Designing a minibinder against a MEDS domain-containing protein

The target is a MEDS domain-containing protein from Bacillus thermotolerans.

Target sequence: MLYCFDHTEQYLDNAISYILSGIEQGEHVIFIESERNILLLSKRLECLLTPDQLGRIHYHNNFEFYWSTGDSHTASIVSYFKDILEPFLSENVPVRTWAHVEWGQETNIEEKIIGFEQVADENVRAMNMLSVCAYHSARLTDSLKESLLLYHSHLITDGHIEALSQQQSPAE

Starting binder sequence: SILDFIEKILNFLWEQLKDGIGFYDEMIEILDDIIEFLEDYGLDDVEANYLYNRAVYLKKKVKEKKNQ

Predicted structure:
């Protein structure tokens, strides 16, 4: 699912609801987000969940992704995401994912984002896994948003869910 | 703009740290000033919020390198 958000408070409420729903269904939650939002969300979740339930939430900093790709010749954006998922998939542990995607100004950044989204979509479909990729609407160009819509089954906004036509177009 | 200038500083510090250049205390001082400025600027602004989170993350990485 692609989530294009405009309002931070509503975004955080929706992220909390997504996590709580996953825990209720017996899932683990991989939550890729900024340090500040992780801190804000974890404080709220500590009031709502038991220690065992809190242990089912797996936080990752969203900028770690871009940091690690620059330091490793063998690591890629794809490999990093697969490494996070592998422990859950190999043990058949039910899991859902939420990733707040942020980026800096660099060459080919949109191509790197689309490459990540393509692999994430392939893994989501292969494992029948619930997944949200979240973007602040103000940071999206029309071109990037159109490209992202190709790799997601649903578009979420702060008050709306829309079913999308998905096309997979990798030349292999 | 001032936010564009801050992003250029963060890009520079990011590349220095990746290249293993170790002015860690100076980097932390600069990042603390950027974080404080962005807090005063207002984190309701989308670009300021993005830069704040980036600066916080980079400061964490600088501290990790300093302690290696």
């Amino acid at each position: 699912m692609l989530y294009c958000f405009d309002h931070t408070e509503q975004y955080l409420d929706n992220a909390i609801s997504y996590i709580l729903s996953g825990i209720e269904q017996g899932e683990h939650v991989i939550f890729i987000e900024s340090e500040r939002n992780i801190l804000l969300l974890s404080k709220r979740l500590e009031c709502l969940l038991t220690p065992d339930q809190l242990g089912r939430i797996h936080y990752h900093n969203n900028f770690e992704f871009y940091w690690s790709t620059g330091d490793s010749h063998t690591a890629s954006i794809v490999s990093y995401f697969k490494d996070i998922l592998e422990p859950f998939l190999s043990e058949n542990v039910p899991v859902r994912t939420w990733a707040h995607v942020e980026w800096g100004q660099e060459t080919n950044i949109e191509e790197k984002i689309i490459g990540f989204e393509q692999v994430a979509d392939e893994n989501v479909r292969a494992m029948n896994m619930l997944s949200v990729c979240a973007y602040h609407s103000a940071r999206l160009t029309d071109s990037l948003k159109e490209s992202l819509l190709l790799y997601h089954s649903h578009l979420i906004t702060d008050g709306h869910i829309e079913a999308l036509s998905q096309q997979q177009s990798p030349a292999e | 703009s001032i936010l564009d200038f801050i992003e250029k500083i963060l890009n520079f510090l990011w590349e220095q740290l990746k290249d293993g250049i170790g002015f860690y205390d100076e980097m932390i001082e600069i990042l603390d000033d950027i974080i404080e400025f962005l807090e005063d600027y207002g984190l309701d602004d989308v670009e300021a919020n993005y830069l704040y989170n980036r600066a916080v993350y980079l400061k964490k990485k600088v501290k990790e390198k300093k302690n290696q």

The structures and binding effects described here all come from prediction, and none has been measured.

The binder's N11, on helix 1, only grazes the target's Q105. Could N to H at position 11 give a tighter hold on the target? No, the predicted hold stays similar. H11 finds no lasting partner, which suggests that this position contributes little. The starting design remains the reference, the best design so far, on which each step builds.

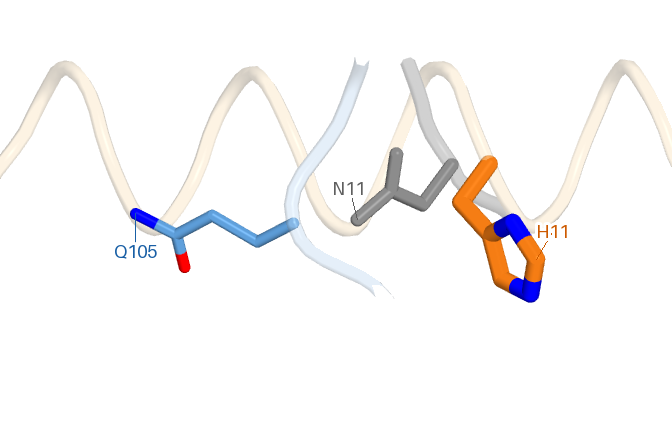
N to H at position 11 near the target's Q105, with the old side chain gray, the new one orange and target residues blue. Here and below, any dashes link polar atoms that lie close in one sampled model; the text goes by what most predictions agree on, which may be fewer bonds.

On helix 3, the binder's V46 rests against the target's H136, A138 and R139, and its N53 against the target's S34 and F63. Do V to P at position 46 and N to S at position 53 leave binding intact? Yes, and they greatly improve predicted binding, so this becomes the reference. P46 keeps the target's H136 and R139, while S53 hydrogen-bonds to the backbone of the target's R36. The binder's W14 also shifts from the target's W67 to F63 and S68. Proline may steady the start of the helix, and the small serine may allow a closer fit, but neither mutation is tested alone.

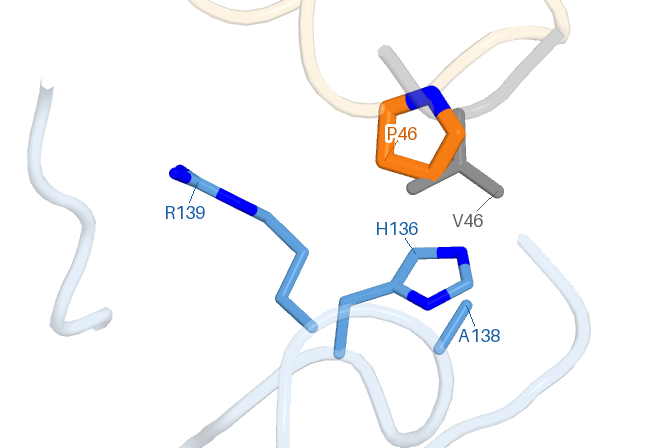
V to P at position 46, with the target's H136, A138 and R139.

The binder's E7 touches the target's G104 and hydrogen-bonds to the Q105 backbone, while the binder's V56 meets the target's E35. Is binding diminished with E to Y at position 7 and V to R at position 56? Yes, predicted binding is diminished. Y7 lies along the target's G104, Q105 and E106, with hydrogen bonds to E106 instead of Q105. R56 only brushes the target's E35 and L39. Either the lost backbone bond or the lost valine packing could be responsible.

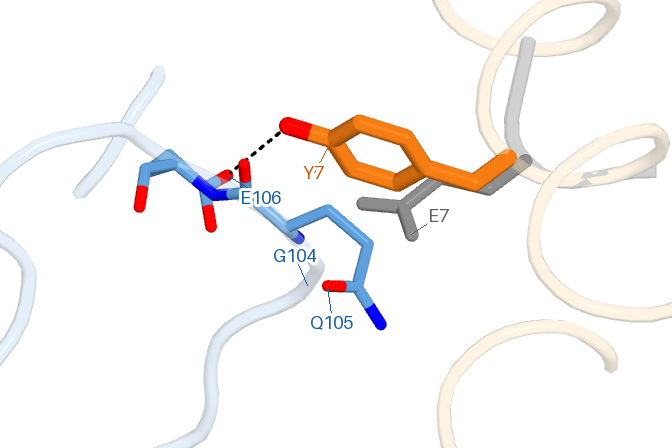
E to Y at position 7, with the target's G104, Q105 and E106.

The binder's D4 scarcely reaches the target's Q105, and the binder's loop residue F23 has no stable target contact. Is binding lost with D to E at position 4 and F to K at position 23? No, predicted binding gains, and both mutations enter the reference. E4 settles against the target's Q105, which also gains a hydrogen bond from the binder's E47, while K23 stays off the interface. Glutamate's extra reach is a plausible cause, although K23 may contribute.

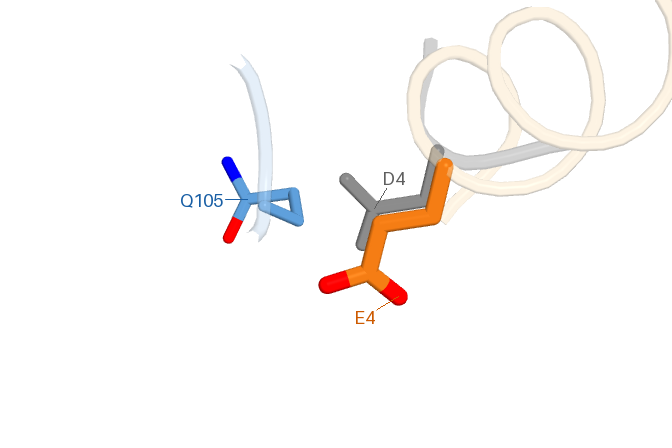
D to E at position 4, with the target's Q105.

The binder's R54, on helix 3, lies against the target's F63. Could R to K at position 54 tighten the hold? No, the modelled hold is far looser. K54 still touches that ring, but the binder's E4 and E7 lose contacts with the target's G104 and Q105, even as others form elsewhere. Arginine's flat guanidinium group may seat the binder against the ring in a way that lysine cannot.

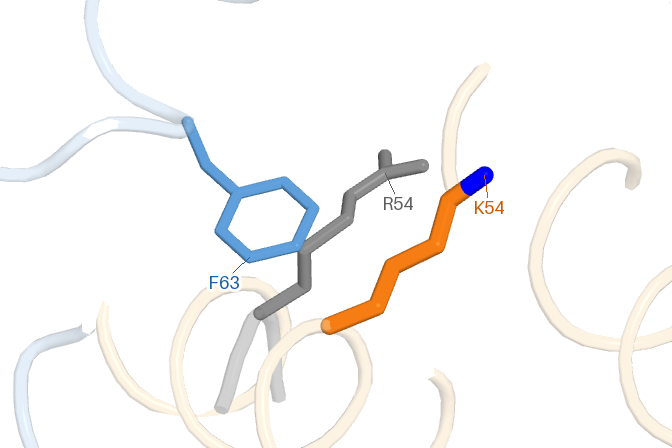
R to K at position 54, with the target's F63.

The binder's K18, on helix 1, hydrogen-bonds to the backbone of the target's S68. Its Y57, on helix 3, nestles among the target's E35, N61 and E64 and hydrogen-bonds to E64. Do K to H at position 18 and Y to R at position 57 leave binding intact? No, they severely impair predicted binding. The variant cannot be placed reliably on the target, so there are no new contacts to explain the drop.

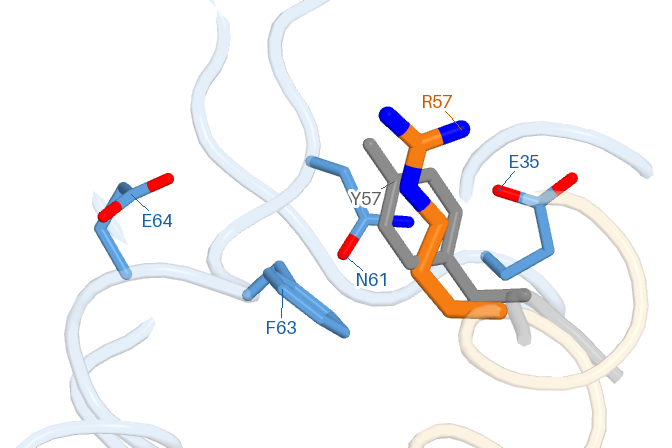
Y to R at position 57, with the target's E35, N61, F63 and E64.

The binder's loop residue L43 leans on the target's R36, and the binder's Y50, on helix 3, covers the target's loop residues E102, W103 and G104. Is binding diminished with L to V at position 43 and Y to K at position 50? Yes, computed binding is sharply diminished, and no trustworthy bound arrangement emerges. A flexible lysine probably replaces the broad ring poorly, though the shorter valine may also cost something.

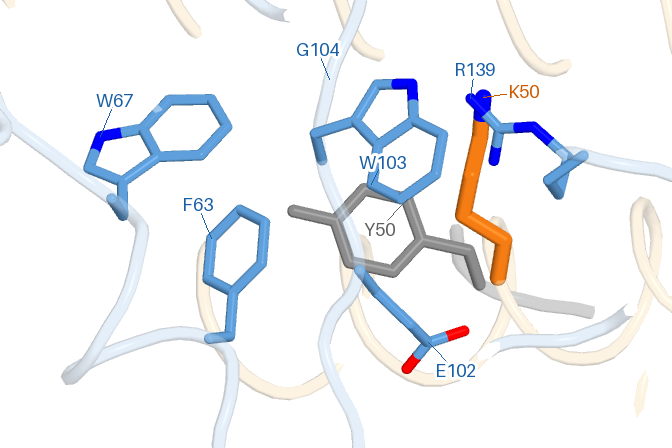
Y to K at position 50, with target residues including E102, W103 and G104.

The binder's K18 and E47 hydrogen-bond to the target's S68 backbone and Q105, respectively. Is binding lost with K to E at position 18 and E to Q at position 47? Yes, predicted binding declines. Both new side chains merely skim those partners, and the binder's N49 loses its hydrogen bond to the target's R36. Glutamate cannot donate a hydrogen bond as lysine does, which may explain part of the decline.

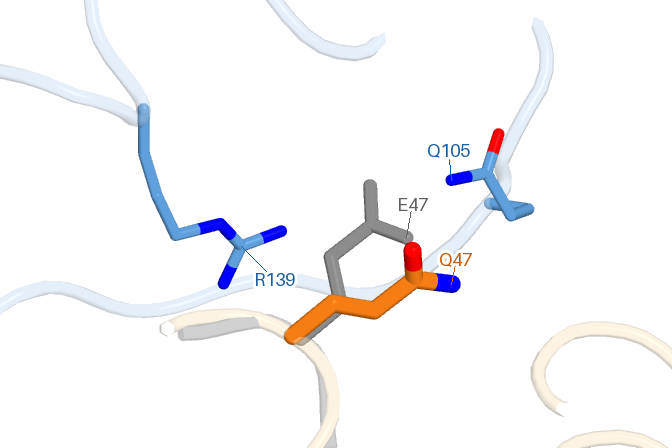
E to Q at position 47, with the target's Q105 and R139.

The reference still has Y57 against the target's E35, N61 and E64. Could Y to R at position 57, on its own, give a tighter hold? No, the predicted hold is much looser, and the binder's placement becomes uncertain. This mutation is therefore damaging even with K18 retained. Two target glutamates lie nearby, yet a complementary charge apparently cannot replace the fit of the ring.

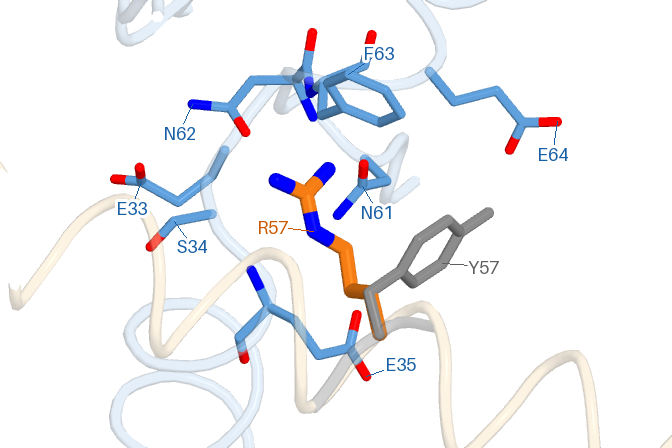
Y to R at position 57, laid onto the earlier design's pose, with target residues including E35, N61, F63 and E64.

The binder's P46 touches the target's H136 and R139, and its Y57 hydrogen-bonds to the target's E64. Do P to L at position 46 and Y to E at position 57 leave binding intact? No, they heavily impair modelled binding, leaving no dependable picture of the complex. Removing the ring and placing a negative charge near the target's E35 and E64 is a likely cause. Leucine's share is unknown.

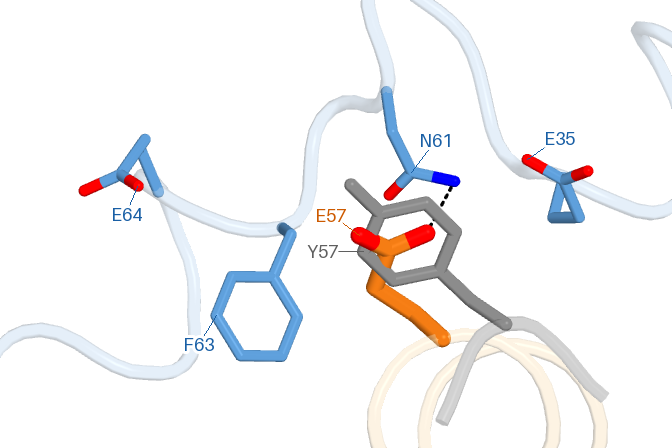
Y to E at position 57, with the target's E35, N61, F63 and E64.

The binder's K18 reaches the backbone of the target's S68. Is binding diminished with K to D at position 18 alone? Yes, it is predicted to be diminished. D18 makes no persistent contact, and the binder's E47 and N49 lose their hydrogen bonds to the target's Q105 and R36. Together with the histidine and glutamate variants, this suggests that the site prefers a long hydrogen-bond donor.

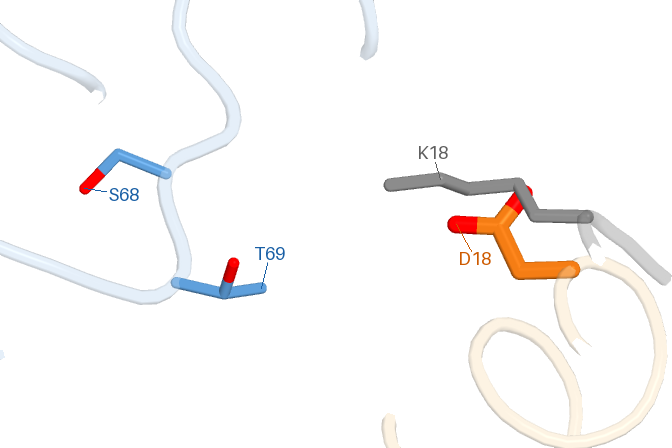
K to D at position 18, with the target's S68 and T69.

The binder's L43 sits against R36, on a target helix. Is binding lost with L to W at position 43? Yes, computed binding declines. W43 keeps the same partner and the binder's V56 gains contact with the target's E35, but the binder's E4 leaves the target's Q105. The bulky ring may nudge the binder out of position.

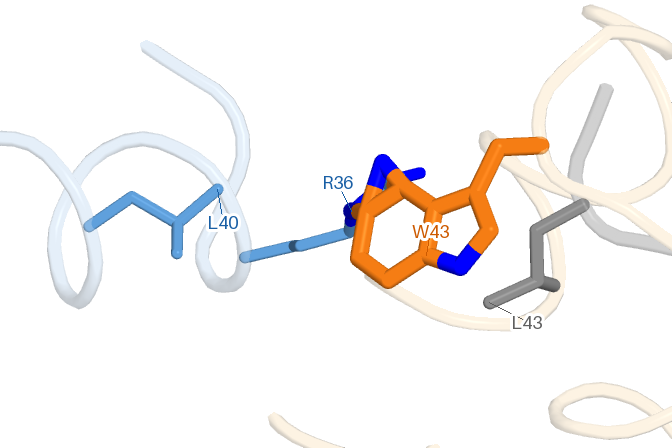
L to W at position 43, with the target's R36 and L40.

The binder's E7 lies against the target's G104 and Q105 and hydrogen-bonds to the Q105 backbone. Could E to M at position 7 tighten the hold? No, the expected hold is looser. M7 keeps the packing without the hydrogen bond, and the binder's N49 loses its bond to the target's R36. This target loop seems to need a polar partner for its backbone.

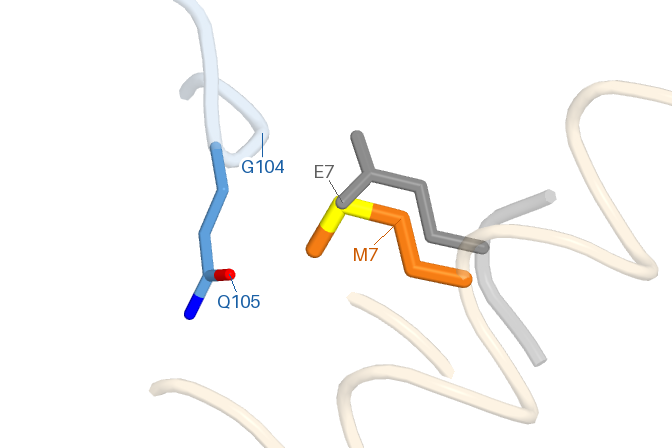
E to M at position 7, with the target's G104 and Q105.

The binder's E47, on helix 3, hydrogen-bonds to the target's Q105. Does E to Y at position 47 leave binding intact? Yes, and it improves predicted binding, making this variant the reference. Y47 trades the hydrogen bond for packing against the same residue. A broad ring may cover the target's glutamine better than either glutamate or the glutamine tried here earlier.

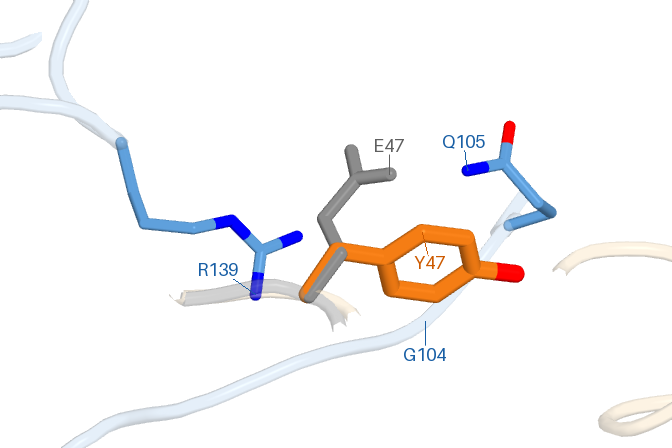
E to Y at position 47, with the target's G104, Q105 and R139.

The binder's loop residue D44 has no regular target partner, while its R54 meets the target's F63. Is binding diminished with D to S at position 44 and R to K at position 54? Yes, predicted binding is greatly diminished. S44 stays off the interface and K54 keeps its partner, but the binder's K18 loses its bond to the target's S68. K54 is the likelier cause, since it produces a large drop by itself in an earlier step.

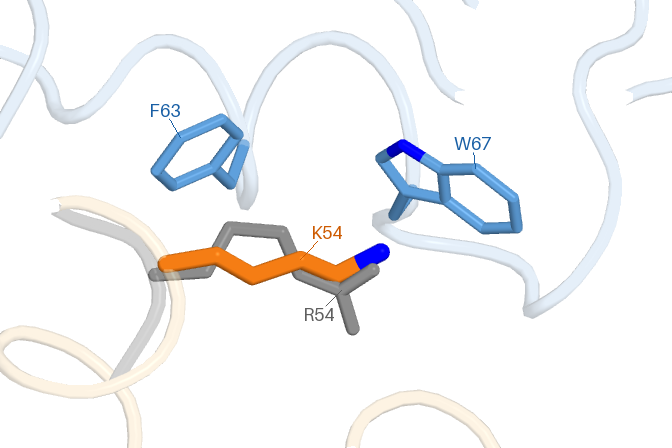
R to K at position 54, with the target's F63 and W67.

The binder's E7 hydrogen-bonds to the target's Q105 backbone, close to the target's like-charged E106, and the binder's Y57 hydrogen-bonds to the target's E64. Is binding lost with E to L at position 7 and Y to F at position 57? Yes, modelled binding declines. Both positions keep their packing and F57 adds the target's F63, but both hydrogen bonds disappear. That loss seems to outweigh the relief of repulsion and a new salt bridge from the binder's K61 to the target's E64, though the two mutations cannot be judged separately.

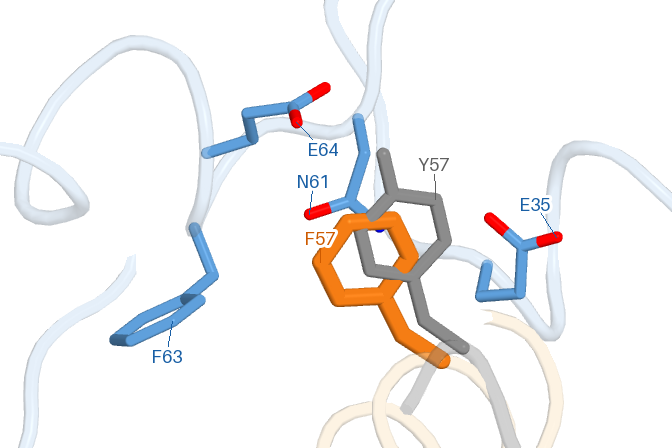
Y to F at position 57, with the target's E35, N61, F63 and E64.

The best design overall carries E4, K23, P46, Y47 and S53. Its interface is modelled with confidence, and it is predicted to bind far better than the start.

Its sequence: SILEFIEKILNFLWEQLKDGIGKYDEMIEILDDIIEFLEDYGLDDPYANYLYSRAVYLKKKVKEKKNQ

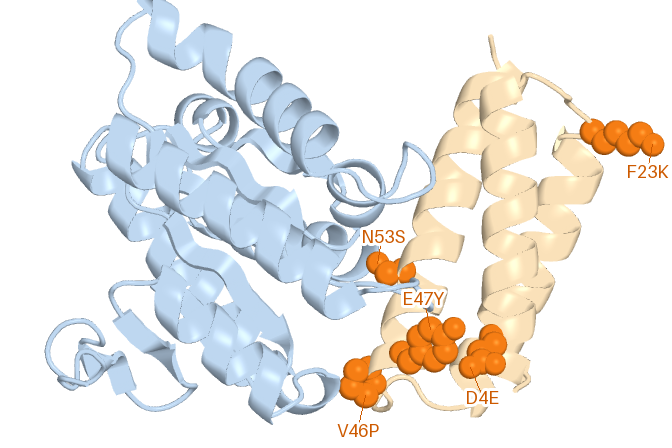
The whole final complex, with the target pale blue, the binder pale orange and the side chains that differ from the start as orange spheres.

The predictions favor a binder that meets this target with helices 1 and 3. On helix 3, they favor tyrosines at positions 47 and 50 against the target's loop from E102 to Q105, arginine at 54 on the target's F63, and tyrosine at 57 to pack against and hydrogen-bond to the target's E64. Proline at 46 and serine at 53 are favored as a pair. The binder's L43, N49 and Y52 gather around the target's R36, and its K60 forms a salt bridge with the target's E35.

On helix 1, the predictions favor glutamate at 7 and lysine at 18, which bond to the target's backbone at Q105 and S68. Between them, the binder's W14 covers the target's F63, E64 and S68. Glutamate at 4 is favored together with lysine at loop position 23. The predictions argue against charged replacements for the binder's Y57 and probably Y50, lysine at 54, an acid at 18, tryptophan at 43 and a nonpolar side chain at 7.